The site on this GyrI-like domain-containing protein from Aestuariimicrobium poses a problem of mixed chemistry. A binder has to cover an alanine-rich helix and hydrophobic patches on the strands while accommodating the many carboxylates around them, which are costly to bury without a polar partner.

The target sequence is: MTFTIDTPEIVDAPEMPWVGVRHRVTMQQMDQPAQSFATVAAWIAEHGATSEGPPFYKYEVIDMEAELTVVAGFAVDEPQQPDDTVFVGTLPAGRYLTVTHVGHPQDLVEVTRQLLEYAASNGLTFDCTPDQREWAARLEFYVSDESADMTTWETELAFKLAD

The starting design, a 79-residue minibinder, is: RRRYRFSKKGKTYFDKIIDAMLEAKKKGVSMDDLREKLEEYSSRFAKWIHKPFALFGFYYDFLSSNSSSSRRRRRRRRR

Folding the sequences together gives this model.
């Protein structure tokens, strides 16, 4: 279980609209956000929108003793109108600290730990509240996830930096 | 200007199904079979994406112990 992540990169990203379902769930209910990707994907197709990347989680609130607020969604090429099925929003423009991992998603806990340590060691500040509960954009993109062999999966973490 | 990307890789399975549904819509044919495939895939996907949740919970506690806010949560274990 020992590995070192690839060197993180800082990426300047434009503001990007998204469509998704916002969930307020306990840690025991995280299957609900994961199951909503089908709803969002169907919505995108039915409304003639265009996805601009893989499915993502956007962690907005992380409170492991109460609730997480998580968007399960897709970026889209044009802003969409919300309805009774989906929420809409934007990924903020600016700098993101990013890393891509190829491996079983169980590794993502350690990948995240190393990413946060890298930020601390390099004087980088995330766009979150001081208690690290509320995040402007803490993203997990599930880039390659078709294979039954999950050691081949590709996941990109992208955490918004403070300005 | 600068290249911007969040995963500029090829199409995912979701993307392929979305494209197929869009084509079915243009042709006026039913999308029911595609919706079923999408729901099945999403269900299999969910079995693994939320399993790191327990590990994510462990990691959150670790991060909380290394920040000022984590001290309040640790100290509240006393009843």
């Amino acid at each position: 279980m020992t590995f070192t992540i690839d060197t993180p990169e800082i990426v300047d990203a434009p503001e990007m609209p998204w469509v998704g379902v916002r969930h307020r769930v306990t840690m025991q209910q995280m299957d609900q956000p994961a199951q909503s990707f089908a709803t969002v994907a169907a919505w995108i197709a039915e409304h003639g929108a265009t996805s601009e990347g893989p499915p993502f989680y956007k962690y907005e609130v992380i409170d492991m003793e109460a609730e997480l607020t998580v968007v399960a969604g897709f970026a889209v090429d044009e802003p969409q109108q919300p309805d009774d099925t989906v929420f809409v929003g934007t990924l903020p423009a600016g700098r993101y600290l990013t890393v891509t991992h190829v491996g079983h998603p169980q590794d993502l806990v350690e990948v995240t730990r190393q990413l946060l340590e890298y930020a601390a060691s390099n004087g980088l500040t995330f766009d979150c509240t001081p208690d690290q509960r509320e995040w402007a954009a803490r993203l997990e993109f599930y880039v390659s996830d078709e294979s039954a062999d999950m050691t081949t999966w590709e996941t990109e973490l992208a955490f918004k930096l403070a300005d | 200007r600068r290249r911007y990307r969040f995963s500029k890789k090829g199409k995912t399975y979701f993307d392929k199904i979305i494209d197929a549904m869009l084509e079915a819509k243009k042709k006026g044919v039913s999308m029911d079979d595609l919706r079923e495939k999408l729901e099945e895939y999403s269900s299999r996907f969910a079995k693994w994406i939320h399993k790191p949740f327990a590990l994510f919970g462990f990691y959150y506690d670790f991060l909380s112990s290394n920040s000022s806010s984590s001290r309040r949560r640790r100290r509240r274990r006393r009843r």

At the outset, the binder's N-terminal loop lies across the target's strands, and its first two helices meet the alanine-rich helix and nearby aromatic residues. Each step mutates the incumbent, the best design so far. All structures, and all verdicts on whether binding strengthens, weakens or holds, are computed rather than measured.

The first step changes arginine 5 to lysine in the binder's N-terminal loop and lysine 51 to leucine in its second helix, and the predicted effect is positive. Position 5 only grazes target Val11 before and after, and neither residue at 51 holds a steady contact. Binder Ile49 does gain packing against target Phe37, but the contacts do not reveal which mutation matters. Both are carried forward.

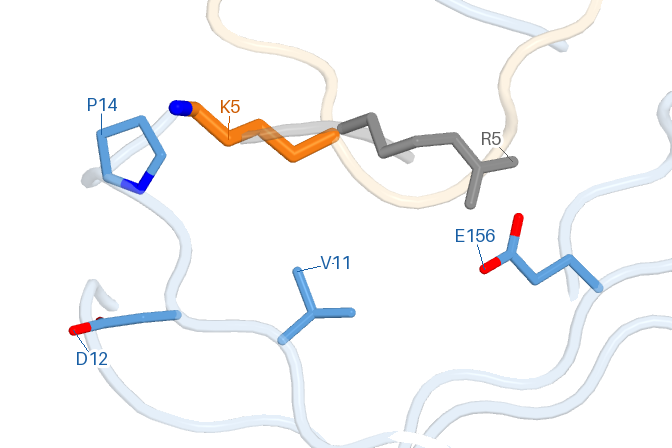
Arginine 5 (gray) to lysine (orange), with target Val11, Asp12, Pro14 and Glu156 in blue. Here and below, any dashes link polar atoms that lie close in one sampled model; only those that persist from model to model count as bonds in the text.

Mutating phenylalanine 6 to serine, in the same loop, is predicted to impair binding. The ring sits in a largely hydrophobic patch that includes target Val11, Ala13, Tyr96, Phe141 and Ala158, and with serine the binder cannot be placed reliably. The likely cost is leaving that patch without a good nonpolar occupant. The incumbent stays.

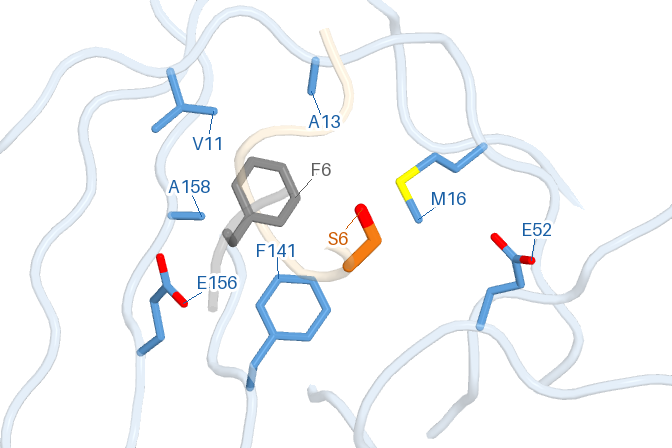
Phenylalanine 6 to serine, with the variant laid onto the earlier pose beside target Val11, Ala13, Phe141 and Ala158.

Proline 52 to alanine, in the second helix, has a positive predicted effect. Proline rests on target Met30, whereas alanine meets target Pro105 in a shifted pose. Binder Tyr4 gains a hydrogen bond to target Glu156, and binder Thr12 reaches target Pro55 and Val143, although Ile49 gives up its recent contact. Removing a proline plausibly lets the helix settle more comfortably. The alanine is kept.

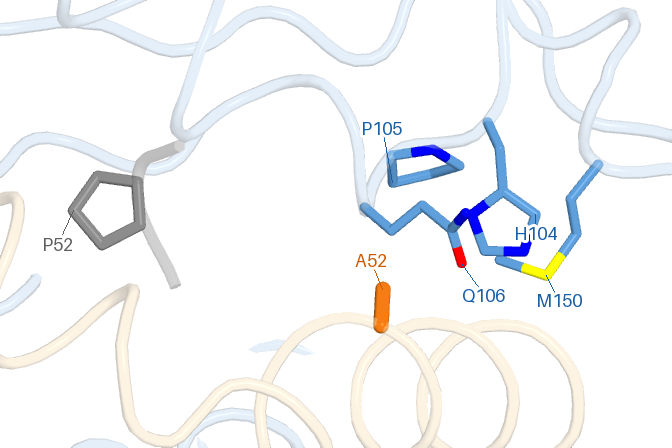
Proline 52 to alanine, with the old binder laid onto the new pose near target His104, Pro105, Gln106 and Met150.

For methionine 21 to leucine, in the first helix, the predicted effect is strongly negative. Methionine lies over Ala42 and Ala45 of the target helix, and the leucine variant has no dependable pose. Both residues are hydrophobic, so shape may be the issue: a flexible, unbranched chain could fit where a branched one cannot. Methionine remains.

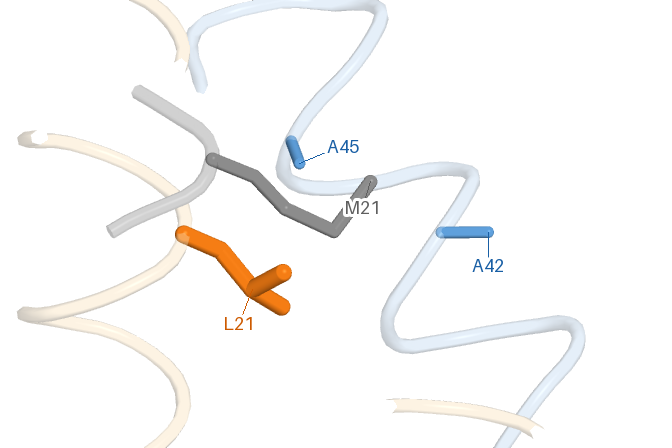
Methionine 21 to leucine, opposite target Ala42 and Ala45.

Changing phenylalanine 56 to tyrosine, in the loop after the second helix, leaves predicted binding about the same. A glancing contact with target Gln106 gives way to packing against target Met27, and binder Arg3 gains a backbone hydrogen bond to target Glu52. These bring no clear advantage, and the mutation is not adopted.

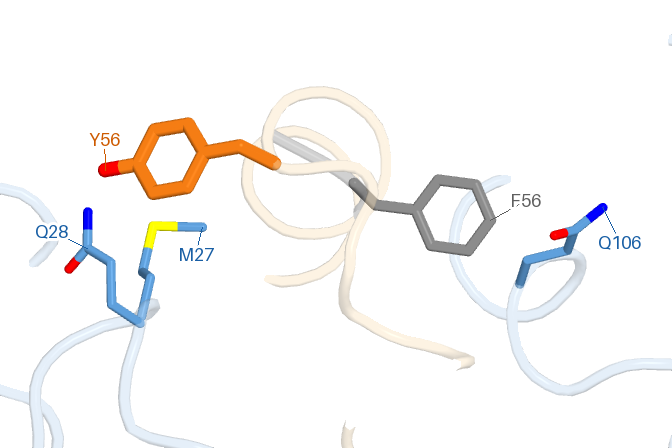
Phenylalanine 56 to tyrosine, near target Met27, Gln28 and Gln106.

Isoleucine 18 to aspartate, in the first helix, is predicted to impair binding severely. Isoleucine nestles against target Ala41 and Phe74, while the variant finds no convincing placement. A carboxylate here would probably have to shed its water against nonpolar groups that offer nothing in return. The incumbent stands.

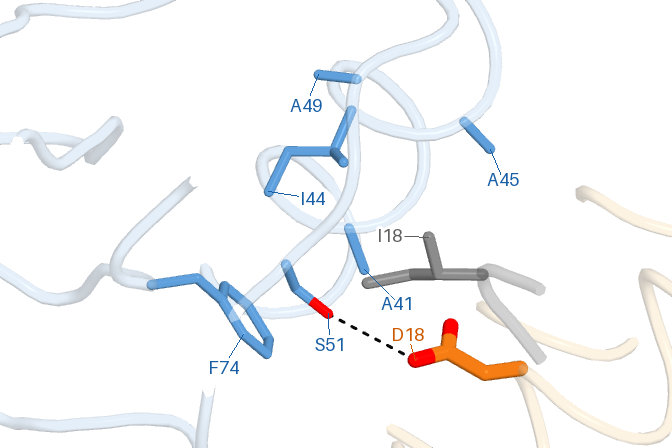
Isoleucine 18 to aspartate, among target Ala41, Ile44, Ala45 and Phe74.

The next step combines phenylalanine 56 to alanine, tyrosine 60 to alanine and serine 67 to threonine, with a roughly neutral predicted effect. In the binder's loop, Ala56 sits against target Gln106 and position 60 lets go of target Met64. In its third helix, position 67 loses a faint contact with target Gln132. Neither loop ring seems essential, but the mutations are not retained.

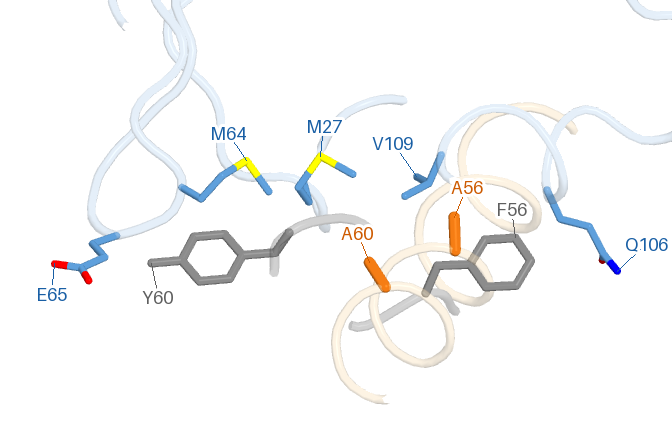
Phenylalanine 56 and tyrosine 60 to alanine, with target Met27, Met64 and Gln106.

Phenylalanine 6 to serine, arginine 35 to lysine and serine 67 to threonine together have a negative predicted effect. On the second helix, Lys35 preserves the salt bridge to target Glu46, while Thr67 again has no steady partner. Binder Ser6 leaves the hydrophobic patch and merely brushes target Val143, the pose shifts, and binder Tyr4 loses its hydrogen bond to target Glu156. Given its earlier result alone, the serine is the likeliest cause. The set is discarded.

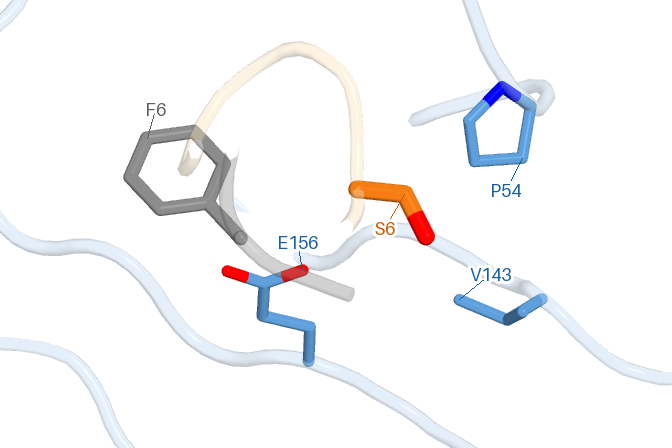
Phenylalanine 6 to serine, with the old binder laid onto the new pose near target Pro54, Val143 and Glu156.

Pairing serine 7 to lysine with phenylalanine 14 to aspartate is predicted to impair binding greatly. In the incumbent, Ser7 touches target Val143 and hydrogen bonds through its backbone to target Glu156, and Phe14 extends from the first helix to target Phe37, Pro55 and Phe74. The variant has no trustworthy pose. Putting charge into that aromatic cluster looks the more damaging change, though the pair is not separated. Neither is kept.

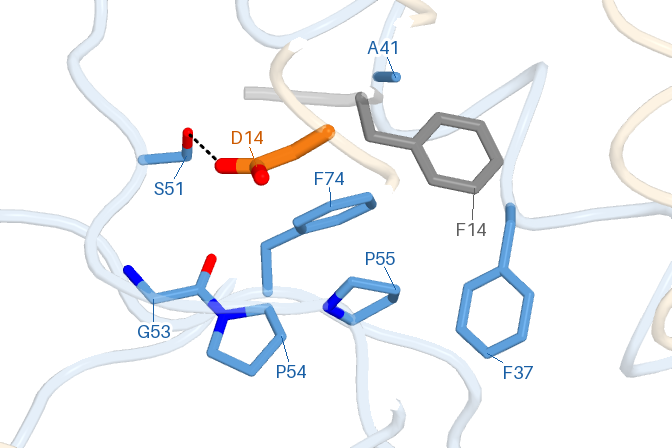
Phenylalanine 14 to aspartate, facing target Phe37, Ala41, Pro55 and Phe74.

With asparagine 66 to phenylalanine, in the third helix, predicted binding is essentially unchanged. Asparagine leans on target Leu116, but the larger ring only skims it, so the added hydrophobic surface apparently goes unused. The incumbent keeps asparagine.

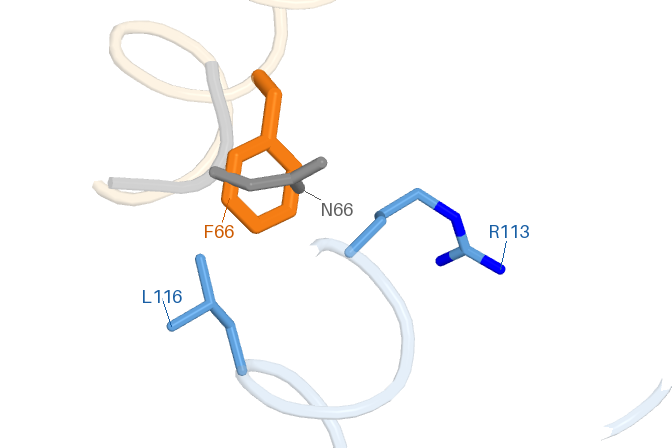
Asparagine 66 to phenylalanine, beside target Arg113 and Leu116.

Further along that helix, arginine 71 to alanine is also predicted to make little difference. Arginine has only a marginal contact with target Asp131, and alanine has no persistent one. Even against an acidic target, a positive charge this peripheral seems to contribute little. The mutation is set aside.

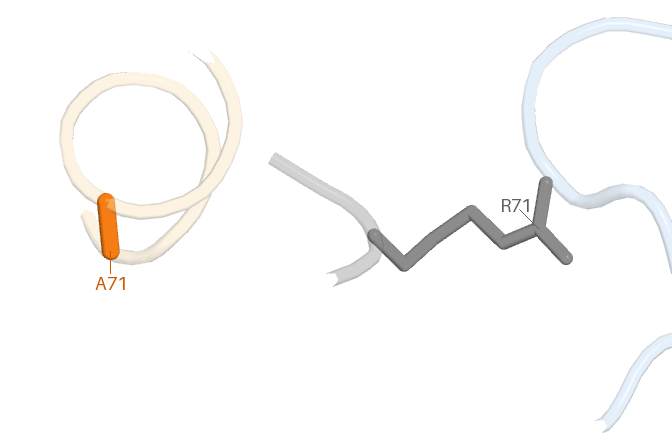
Arginine 71 to alanine, with the old binder laid onto the new pose and no target residue close enough to draw.

Phenylalanine 45 to alanine, in the second helix, has a strongly negative predicted effect. The ring fits among target Ala34, Phe37, Tyr142 and Trp153, and the alanine variant cannot be positioned with confidence. A methyl group is presumably too small to fill that hydrophobic space. The incumbent is unchanged.

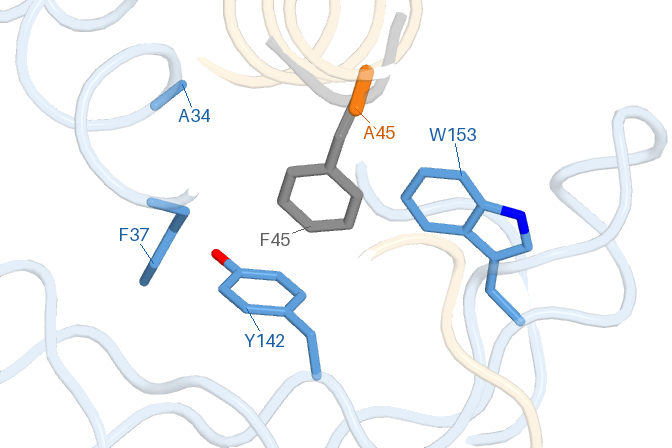
Phenylalanine 45 to alanine, among target Ala34, Phe37, Tyr142 and Trp153.

Phenylalanine 45 to leucine is predicted to improve binding. Leucine gives up target Ala34 but still reaches Phe37, Tyr142 and Trp153. Among other adjustments, binder Phe14 gains target Ala41, and binder Tyr41 hydrogen bonds to the backbone of target Ser144. Read alongside the alanine result, this suggests that the position needs nonpolar bulk but not aromaticity. Leucine joins the incumbent.

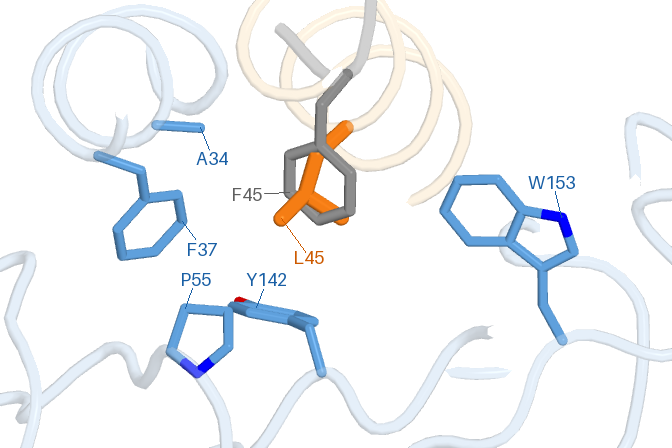
Phenylalanine 45 to leucine, with target Ala34, Phe37, Pro55, Tyr142 and Trp153.

Tyrosine 41 to phenylalanine and phenylalanine 53 to tyrosine, both in the second helix, give a positive predicted effect. Position 41 trades its hydrogen bond for packing against target Ser144 and Asp145. Binder Tyr53 keeps target Met27 and Met30, adds Leu108 and Val109, and hydrogen bonds to target Glu140. Tyrosine is chemically well suited to a carboxylate amid nonpolar residues, although neither mutation can be credited alone. Elsewhere, binder Phe62 gains target Met27, Tyr59 and Ile62, while binder Arg3 loses contacts. Both mutations go forward.

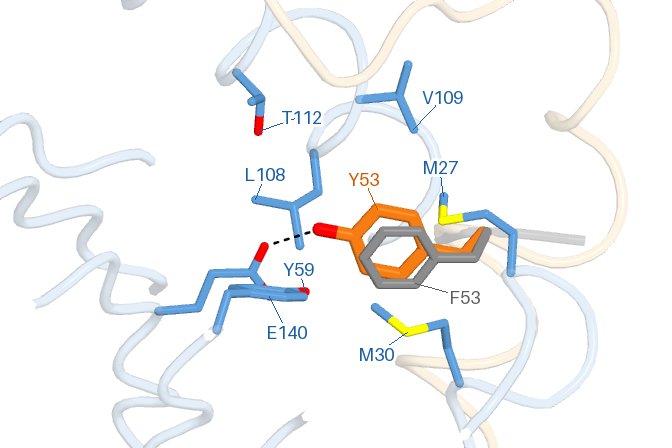
Phenylalanine 53 to tyrosine, surrounded by target Met27, Met30, Tyr59, Leu108, Val109 and Glu140.

The next step makes tyrosine 4 to phenylalanine, phenylalanine 6 to serine and leucine 22 to lysine, and is predicted to improve binding. Where binder Tyr4 touches only target Val11, Phe4 also occupies the patch vacated by Phe6, including target Ala13, Tyr96, Leu139, Phe141 and Ala158. Binder Ser6 now hydrogen bonds to target Glu156 through both backbone and side chain, as binder Ser7 loses its own bond there. On the first helix, Lys22 keeps target Gly48, adds Ala45 and bonds to the backbone of Ala49.

Serine 6 is probably acceptable this time because another ring fills the patch, though the individual contributions are not isolated. All three mutations enter the incumbent.

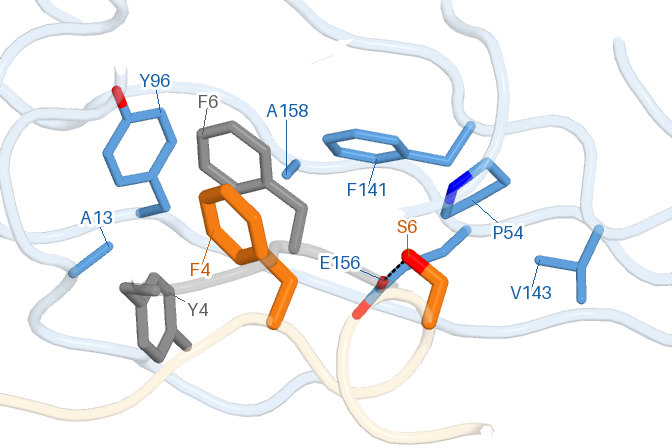
Tyrosine 4 to phenylalanine and phenylalanine 6 to serine, with the old binder laid onto the new pose by target Ala13, Pro54, Tyr96, Phe141 and Glu156.

For tyrosine 60 to isoleucine with arginine 74 to histidine, the predicted effect is about neutral. Neither the loop position nor the third-helix position engages the target steadily, before or after, which probably explains the indifference. Binder Phe56 exchanges target Met27 for Gln106, and the incumbent is retained.

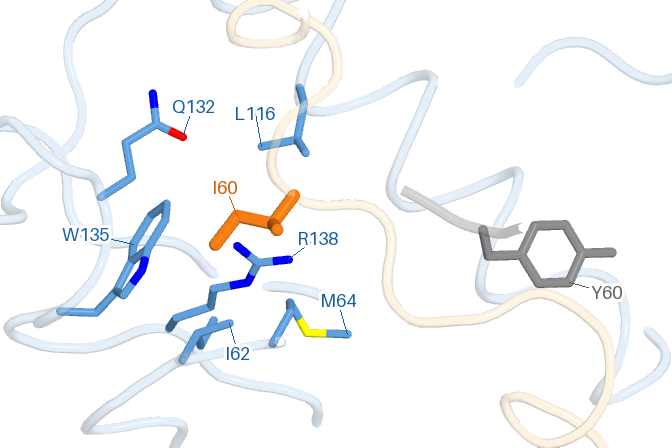
Tyrosine 60 to isoleucine, with the old binder laid onto the new pose near target Ile62, Met64, Trp135 and Arg138.

The best design overall therefore carries Phe4, Lys5, Ser6, Lys22, Phe41, Leu45, Leu51, Ala52 and Tyr53. It is predicted to bind far better than the start, and its interface is modelled with confidence.

Its sequence is: RRRFKSSKKGKTYFDKIIDAMKEAKKKGVSMDDLREKLEEFSSRLAKWIHLAYALFGFYYDFLSSNSSSSRRRRRRRRR

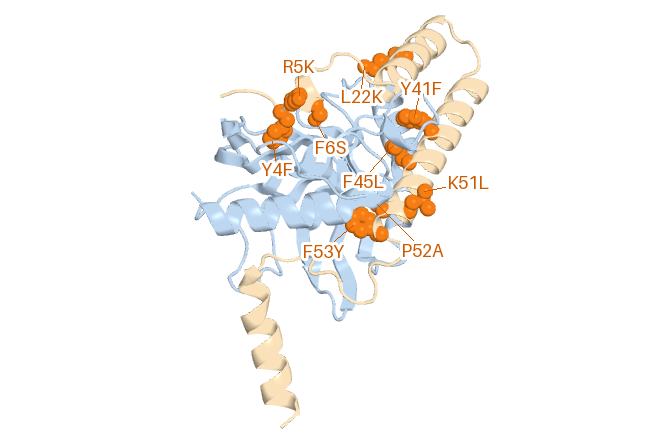
The whole final complex, with the target pale blue, the binder pale orange and the side chains that differ from the start as orange spheres.

Against this target, the predictions favor well-fitted hydrophobic anchors bordered by polar partners for the acidic residues. The binder's N-terminal loop should put a phenylalanine on the patch around target Tyr96 and Phe141, in the best design from position 4, with serine 6 bonding to target Glu156. The first helix does best with Phe14, Ile18 and Met21 against the target's aromatic cluster and alanine-rich helix. The second favors leucine at 45, alanine over proline at 52, and the combination of Phe41 with a Tyr53 that reaches target Glu140. Binder Trp48, Ile49 and Phe62 also pack broadly, though they are untested, and binder Lys9 and Arg35 form salt bridges with target Glu154 and Glu46, respectively.

The predictions argue against leaving the strand patch without a ring, placing aspartate on the first helix's nonpolar face, substituting leucine at 21 or shrinking position 45 to alanine. They show little to gain from the changes tried at binder positions 56 and 60 or along the third helix.